Design review of a minibinder against a Helicobacter pylori DUF3519 domain-containing protein

The starting design was a 64-residue helical minibinder that laid its first and third helices against the target, a DUF3519 domain-containing protein from Helicobacter pylori.

Target sequence: MTIEKASNKELELLQDANFRHPEDVRASLDHDAISHILKRHGVNSVNVRNGEKPITYDDIANYRSFIYGADDIFVDNNHLIAFKQINGYAVVVEQAVNRKSELVLKTMYKSNGDYKDNNAYKKLQDTKPSKGQP

Starting binder: QKKMSDYDLNYAIILLIKAVISLPKDEKKAEEYLRQSLDILRKNGEYKEAEEFRKVYERQKRSQ

Predicted complex (target, then binder):
Amino acid sequence: MTIEKASNKELELLQDANFRHPEDVRASLDHDAISHILKRHGVNSVNVRNGEKPITYDDIANYRSFIYGADDIFVDNNHLIAFKQINGYAVVVEQAVNRKSELVLKTMYKSNGDYKDNNAYKKLQDTKPSKGQP
Amino acid sequence: QKKMSDYDLNYAIILLIKAVISLPKDEKKAEEYLRQSLDILRKNGEYKEAEEFRKVYERQKRSQ
Repeated sequence: MTIEKASNKELELLQDANFRHPEDVRASLDHDAISHILKRHGVNSVNVRNGEKPITYDDIANYRSFIYGADDIFVDNNHLIAFKQINGYAVVVEQAVNRKSELVLKTMYKSNGDYKDNNAYKKLQDTKPSKGQP
Repeated sequence: QKKMSDYDLNYAIILLIKAVISLPKDEKKAEEYLRQSLDILRKNGEYKEAEEFRKVYERQKRSQ
């Protein structure tokens, strides 16, 4: 389901990564993404039992706002990974662009501490990702 | 009353997201999306979830 047009920042990152028609890209999500996020990162999830802060309905309703206010966004292949630092944790939002020019929400979770200590962030630094603006 | 499926819950969540995103652009459309979201939950007897979704929307509306 289409949510909205991709932000100017997302379009710039996709253009820099040579996606053919970045101006046509729309943010989108489906039932699978919501089910995945609630199962893996919701209040009753294993990850929360192991110390993650839960993803709530407020967080899911705001997923675009975390992207708009992100401290860093990277492109890795067809994935955009956004990091938004909050006090004591960061929100990590991962999206993937598909062949239908949809930027589909894949996962969302809270990472304790500084976002630059997050494993996904470290992996992005060990490769040559397309850089997002701080 | 039937037990709500994961499909109906997820669809109500998608409508809540669309309601929140619509707020700064078209509040009338935002209210319509919220109403549709709440209707799904209430039709399935999920009145606590419906109240939670309404509270989420109101918090977002205050912070616009």

Along helix 1, binder Ile13, Ile14 and Ile17 covered a largely hydrophobic patch that included target Leu29, Ile34, Tyr57 and Ile60. Helix 3 gathered around target Tyr57 and made polar contacts with target Asp58 and Asn62. All structures and effects on binding here are computed predictions, and none was measured. Each variant was made from the best design so far, the incumbent, and compared with it.

Lys25Tyr and Phe53Val together replaced a lysine salt-bridged to target Glu4 and a phenylalanine resting on target Tyr57. Modelled against the target, the variant showed a large loss in affinity and could not be placed reliably. Losing either the charge pair or the aromatic packing could have been responsible.

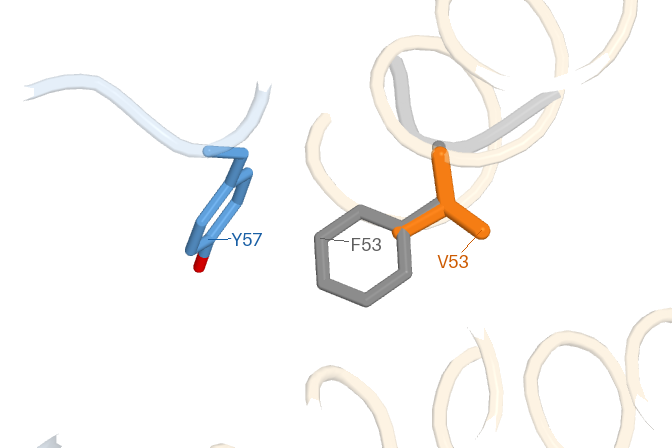
Phe53Val is shown beside target Tyr57, with the old side chain gray, the new one orange and the target in blue. Throughout, dashed lines are the polar contacts of just the one model drawn; some don't hold up in repeat predictions, and the text doesn't count them.

Ile17Ala shortened a helix 1 side chain that touched target Ile3, Leu29, Ile60 and Tyr63. The variant's predicted grip was far looser than before. No dependable pose emerged, probably because a methyl group left that patch unfilled with the rest of the binder unchanged.

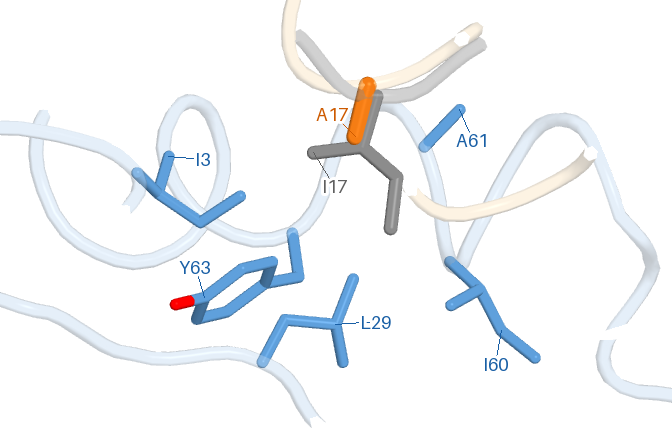
Ile17Ala is shown with target Ile3, Leu29, Ile60 and Tyr63.

Ile17Leu, Lys18Arg and Val56Leu changed the same isoleucine, a lysine that met target Met1 and the Thr2 backbone, and a valine lying on target Tyr57 and Asp58. When these went into the binder, predicted affinity fell sharply. The complex was too uncertain to show which substitution did the damage.

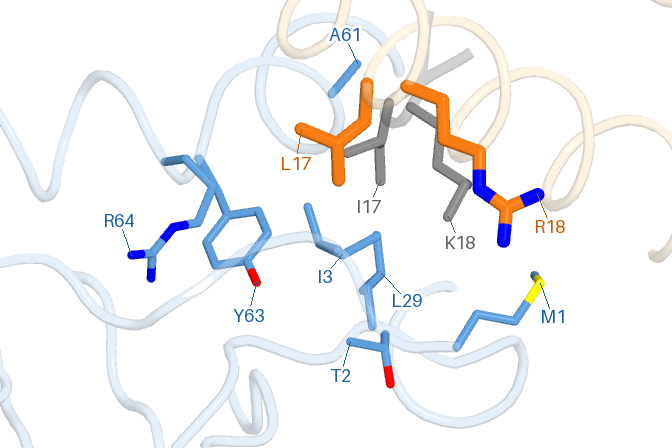
Ile17Leu and Lys18Arg are shown with target Met1, Thr2, Ile3, Leu29 and Tyr63.

Ile13Val removed one carbon from a helix 1 residue seated against target Ile34 and Tyr57. Introducing it raised predicted affinity, and this variant became the incumbent. Valine kept both partners, while binder Ile14 lost target Ile34 and binder Lys18 lost target Met1. The smaller side chain may have let the helix settle more comfortably, though the contacts do not explain the gain.

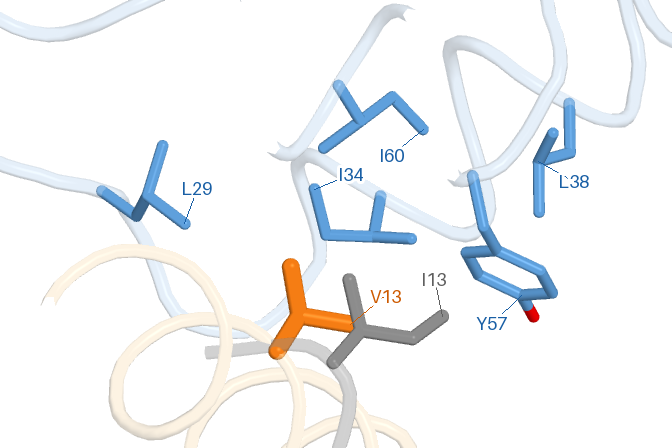
Ile13Val is shown among target Leu29, Ile34, Leu38, Tyr57 and Ile60.

Lys25Tyr was tried alone, at a lysine that had no consistent target partner in this incumbent. The computed result was a large loss in affinity. Tyrosine found no partner either, while binder Lys18 regained target Met1 and binder Val56 left target Tyr57, suggesting an indirect effect on how the binder sat.

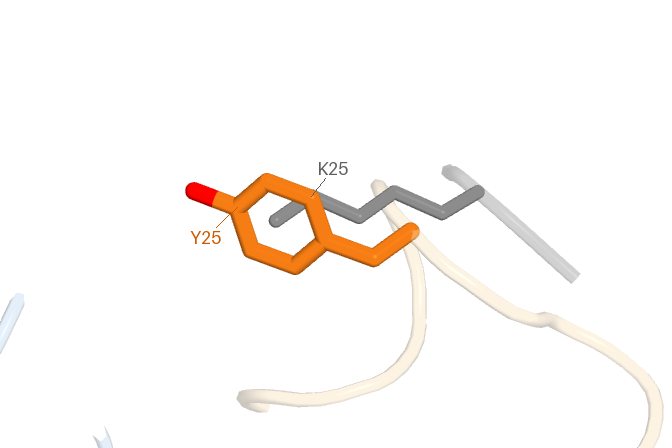
Lys25Tyr is shown with no target residue near enough to draw.

Gln60His replaced a helix 3 glutamine hydrogen-bonded to target Asn62. The modelled grip was looser than before. Histidine kept the bond and binder Leu9 reached target Tyr57, but binder Val56 lost that tyrosine. The stiffer ring may have nudged helix 3.

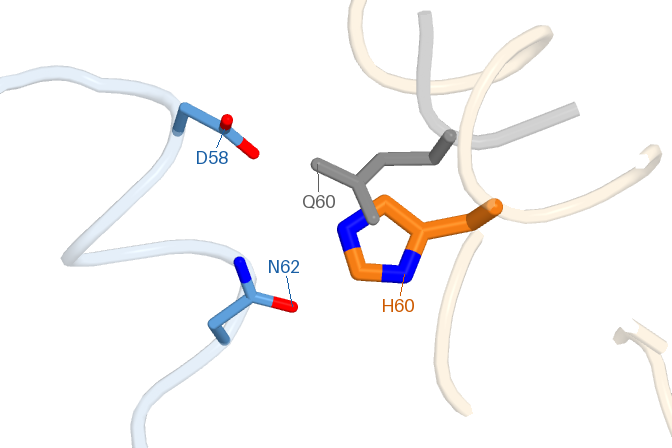
Gln60His is shown with target Asp58 and Asn62.

Arg59Met exchanged the helix 3 arginine paired with target Asp58 for a neutral side chain. With methionine in place, predicted affinity fell steeply and no trustworthy pose remained. The salt bridge probably helped anchor this helix.

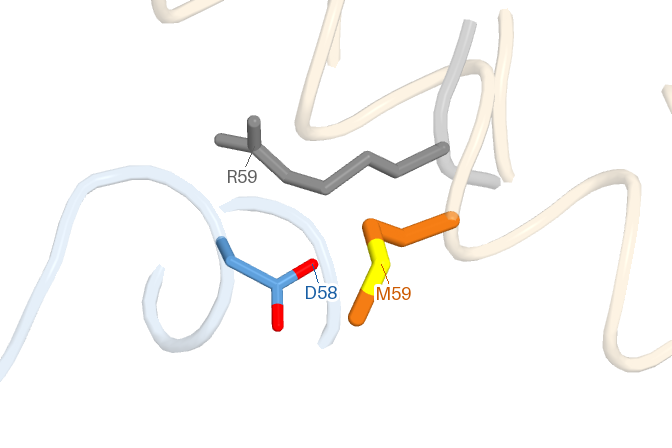
Arg59Met is shown beside target Asp58.

Val56Leu, on its own, lengthened the side chain that lay against target Tyr57 and Asp58. Introducing it greatly lowered predicted affinity. Leucine kept target Asp58 but traded Tyr57 for Ala61. Its branch lies one carbon farther from the backbone, which may have put its bulk in a poor place to meet the tyrosine.

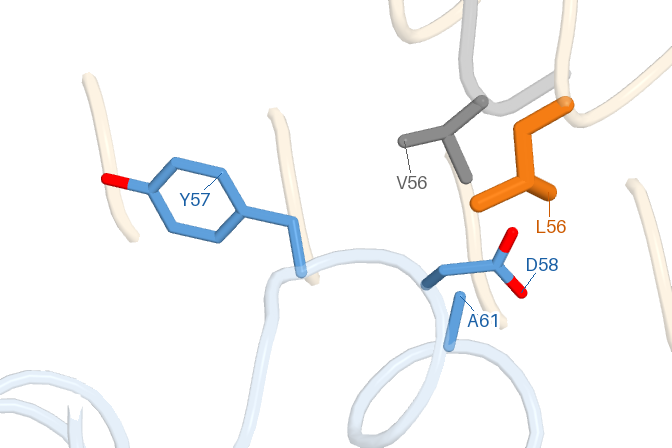
Val56Leu is shown with target Tyr57, Asp58 and Ala61.

Leu16Val altered the helix 1 residue resting on target Ala61. Against the target, this variant showed a large predicted loss in affinity and no settled placement. Valine was perhaps too short to reach the small alanine, and it also favors helices less than leucine does.

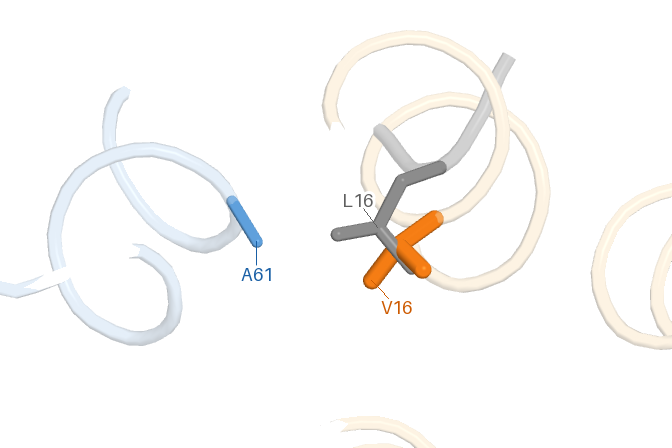
Leu16Val is shown beside target Ala61.

Val20Ile enlarged a helix 1 residue that only grazed target Ala61 and Asn62. The predicted grip was much looser. Isoleucine made fuller contact with target Ala61, but binder Val56 again parted from target Tyr57. The added bulk may have propped the neighboring helix away.

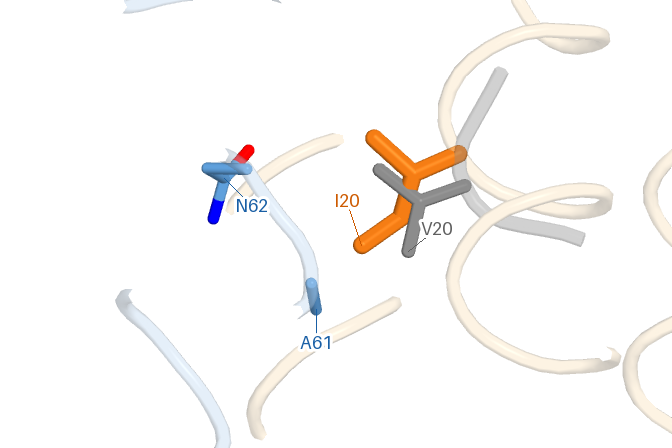
Val20Ile is shown with target Ala61 and Asn62.

Asp6Met replaced an acid early in helix 1 that lightly brushed target His31 and Ser35. When it went in, computed affinity dropped a long way. Methionine held no lasting contact, binder Ile14 regained target Ile34, and binder Ile17 lost target Tyr63. A hydrophobic side chain seemed poorly suited to this polar edge.

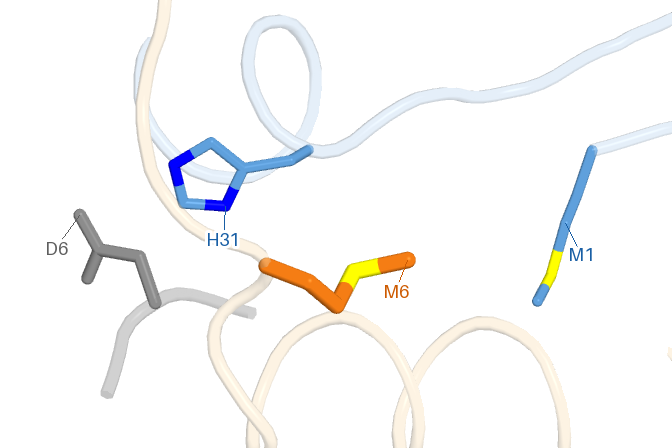
Asp6Met is shown with target Met1 and His31, the old binder laid onto the new pose.

Val13Asp put a charge where valine had touched target Ile34 and Tyr57. Introducing it lowered predicted affinity severely. Aspartate kept target Ile34 but left Tyr57 and hydrogen-bonded to His31. Despite some new contacts nearby, binder Ile14, Leu16 and Ile17 lost target Leu29, Ala61 and Ile3, respectively. The interface likely rearranged to avoid burying a carboxylate.

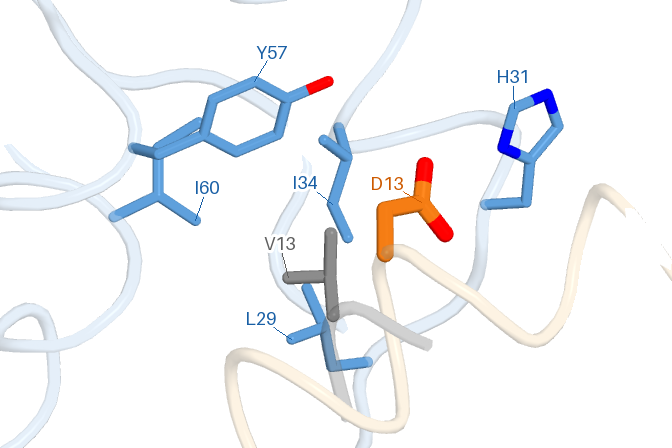
Val13Asp is shown with target His31, Ile34, Tyr57 and Ile60.

Asn10Ala and Lys18Ala trimmed two polar residues of helix 1, the first lying against target His31 and the second hydrogen-bonded to the backbone of target Thr2. The pair gave a large predicted gain in affinity and joined Ile13Val in the incumbent. Ala10 nestled against target His31 and Ile34, while Ala18 just skimmed target Met1. Binder Asp6 formed a salt bridge with target Lys39, and binder Leu9 and Ile14 reached target Leu38 and Asp30, although binder Tyr11 and Ile17 lost target Met1 and Ile3. Small, helix-favoring alanines may have allowed a closer approach, but neither was tested alone.

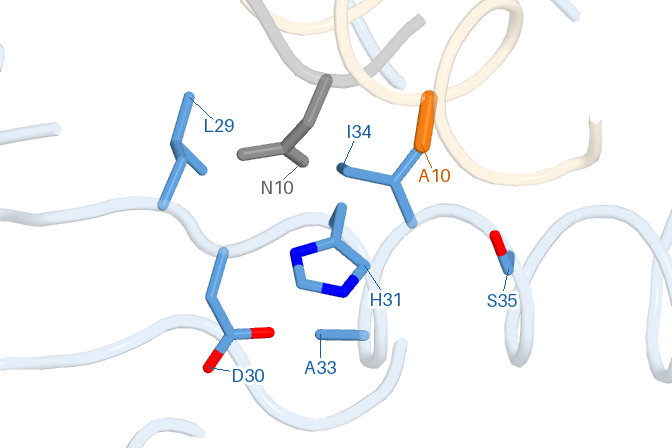
Asn10Ala is shown with target Asp30, His31, Ile34 and Ser35.

Val13Tyr and Ile17Leu changed a valine contacting target Ile34, Tyr57 and Ile60 and an isoleucine contacting target Leu29, Ile60 and Tyr63. The variant's modelled grip was far looser, with no credible pose. Tyrosine was plausibly too large for the space, though the leucine may have contributed.

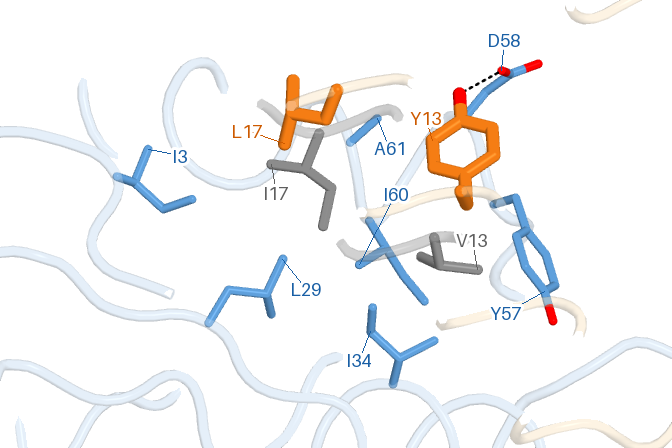
Val13Tyr and Ile17Leu are shown with target Leu29, Ile34, Tyr57 and Ile60.

Tyr33Phe removed the hydroxyl from a helix 2 residue touching target Met1. With phenylalanine there, predicted affinity roughly held, and the incumbent stayed. The ring still met the methionine, so the hydroxyl appeared to matter little.

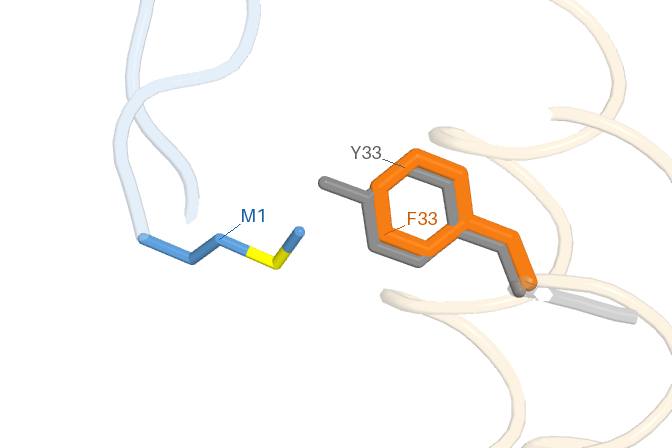
Tyr33Phe is shown beside target Met1.

Asp6Glu lengthened the acid now paired with target Lys39. Introducing it kept predicted affinity about level, and it was not carried forward. Glutamate made the same salt bridge, suggesting that charge mattered more here than length.

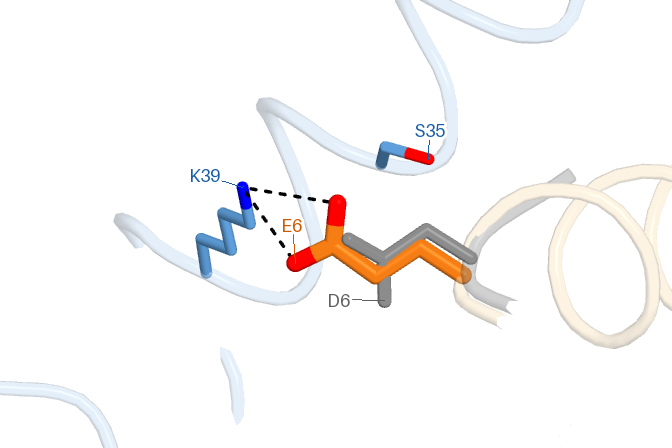
Asp6Glu is shown with target Ser35 and Lys39.

Leu16Lys placed a positive charge on the residue facing target Ala61. The prediction was a large loss in affinity, without a reliable bound arrangement. Taken with Leu16Val, this suggested a need for both leucine's reach and its nonpolar tip.

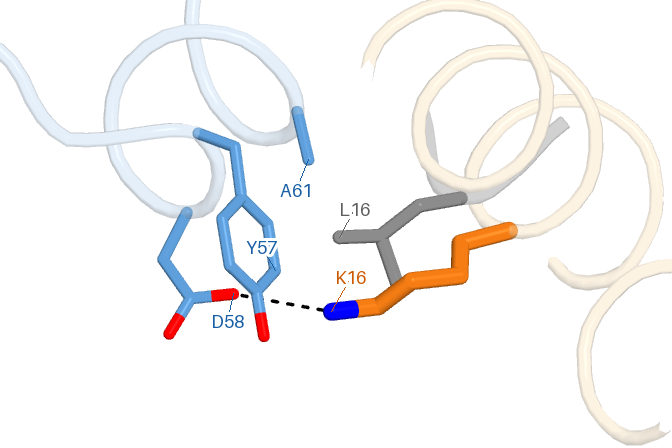
Leu16Lys is shown with target Tyr57, Asp58 and Ala61.

Tyr11Glu, Ile17Ala and Val56Ile came together. The tyrosine had no persistent target contact, the isoleucine touched target Leu29, Ile60 and Tyr63, and the valine lay on target Tyr57 and Asp58. The variant's predicted grip was tighter than before, and it became the incumbent. Glu11 pressed against target His31 and hydrogen-bonded to it, Ala17 met target Ala61, and Ile56 kept both of valine's partners. Binder Leu9 gained target Tyr57, and binder Ile21 gained target Tyr63 and Arg64. Ile17Ala had been very costly in the starting design, so these contacts or the earlier substitutions may have compensated for it. The gain could not be assigned to any one of the three.

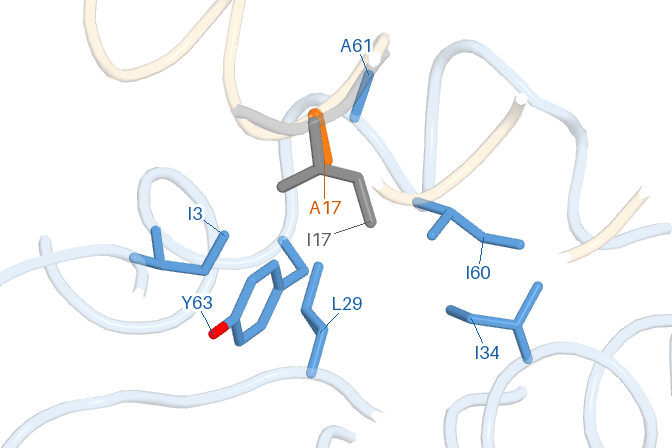
Ile17Ala is shown with target Leu29, Ile60, Ala61 and Tyr63.

That variant was the best overall and was predicted to bind far better than the start. It carried Asn10Ala, Tyr11Glu, Ile13Val, Ile17Ala, Lys18Ala and Val56Ile.

Final binder: QKKMSDYDLAEAVILLAAAVISLPKDEKKAEEYLRQSLDILRKNGEYKEAEEFRKIYERQKRSQ

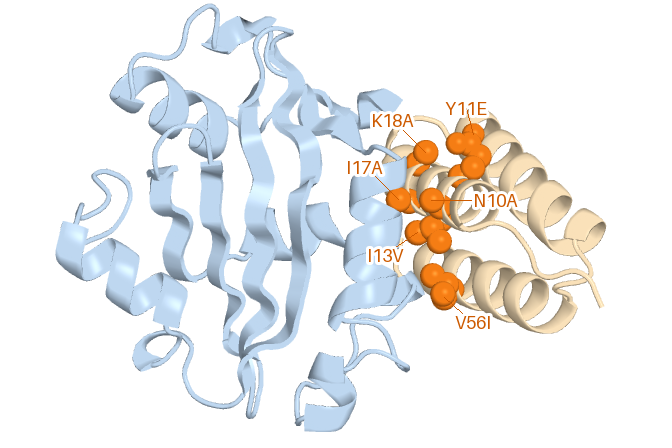
The final complex is shown with the target pale blue, the binder pale orange and the side chains that differ from the start as orange spheres.

The predictions favored a compact, nonpolar face on helix 1. Binder position 13 did best with valine against target Ile34, Tyr57 and Ile60, and position 16 with leucine against target Ala61, while binder Ile14 and Ile21, never varied, supplied broad packing. Alanines at binder positions 10 and 18 were favored as a pair, and alanine at 17 only alongside other changes. On helix 3, the predictions preferred a beta-branched residue, valine or isoleucine, at position 56. Its contact with target Tyr57 disappeared in several weaker variants.

Around that core, the predictions favored complementary polar groups: an acid at binder position 6 for target Lys39, arginine at 59 for target Asp58 and, less certainly, glutamate at 11 for target His31 and lysine at 25 for target Glu4. In the binder, they disfavored aspartate and probably tyrosine at 13, valine or lysine at 16, extra bulk at 20, tyrosine at 25, leucine at 56, histidine at 60, and methionine in place of the charges at 6 and 59.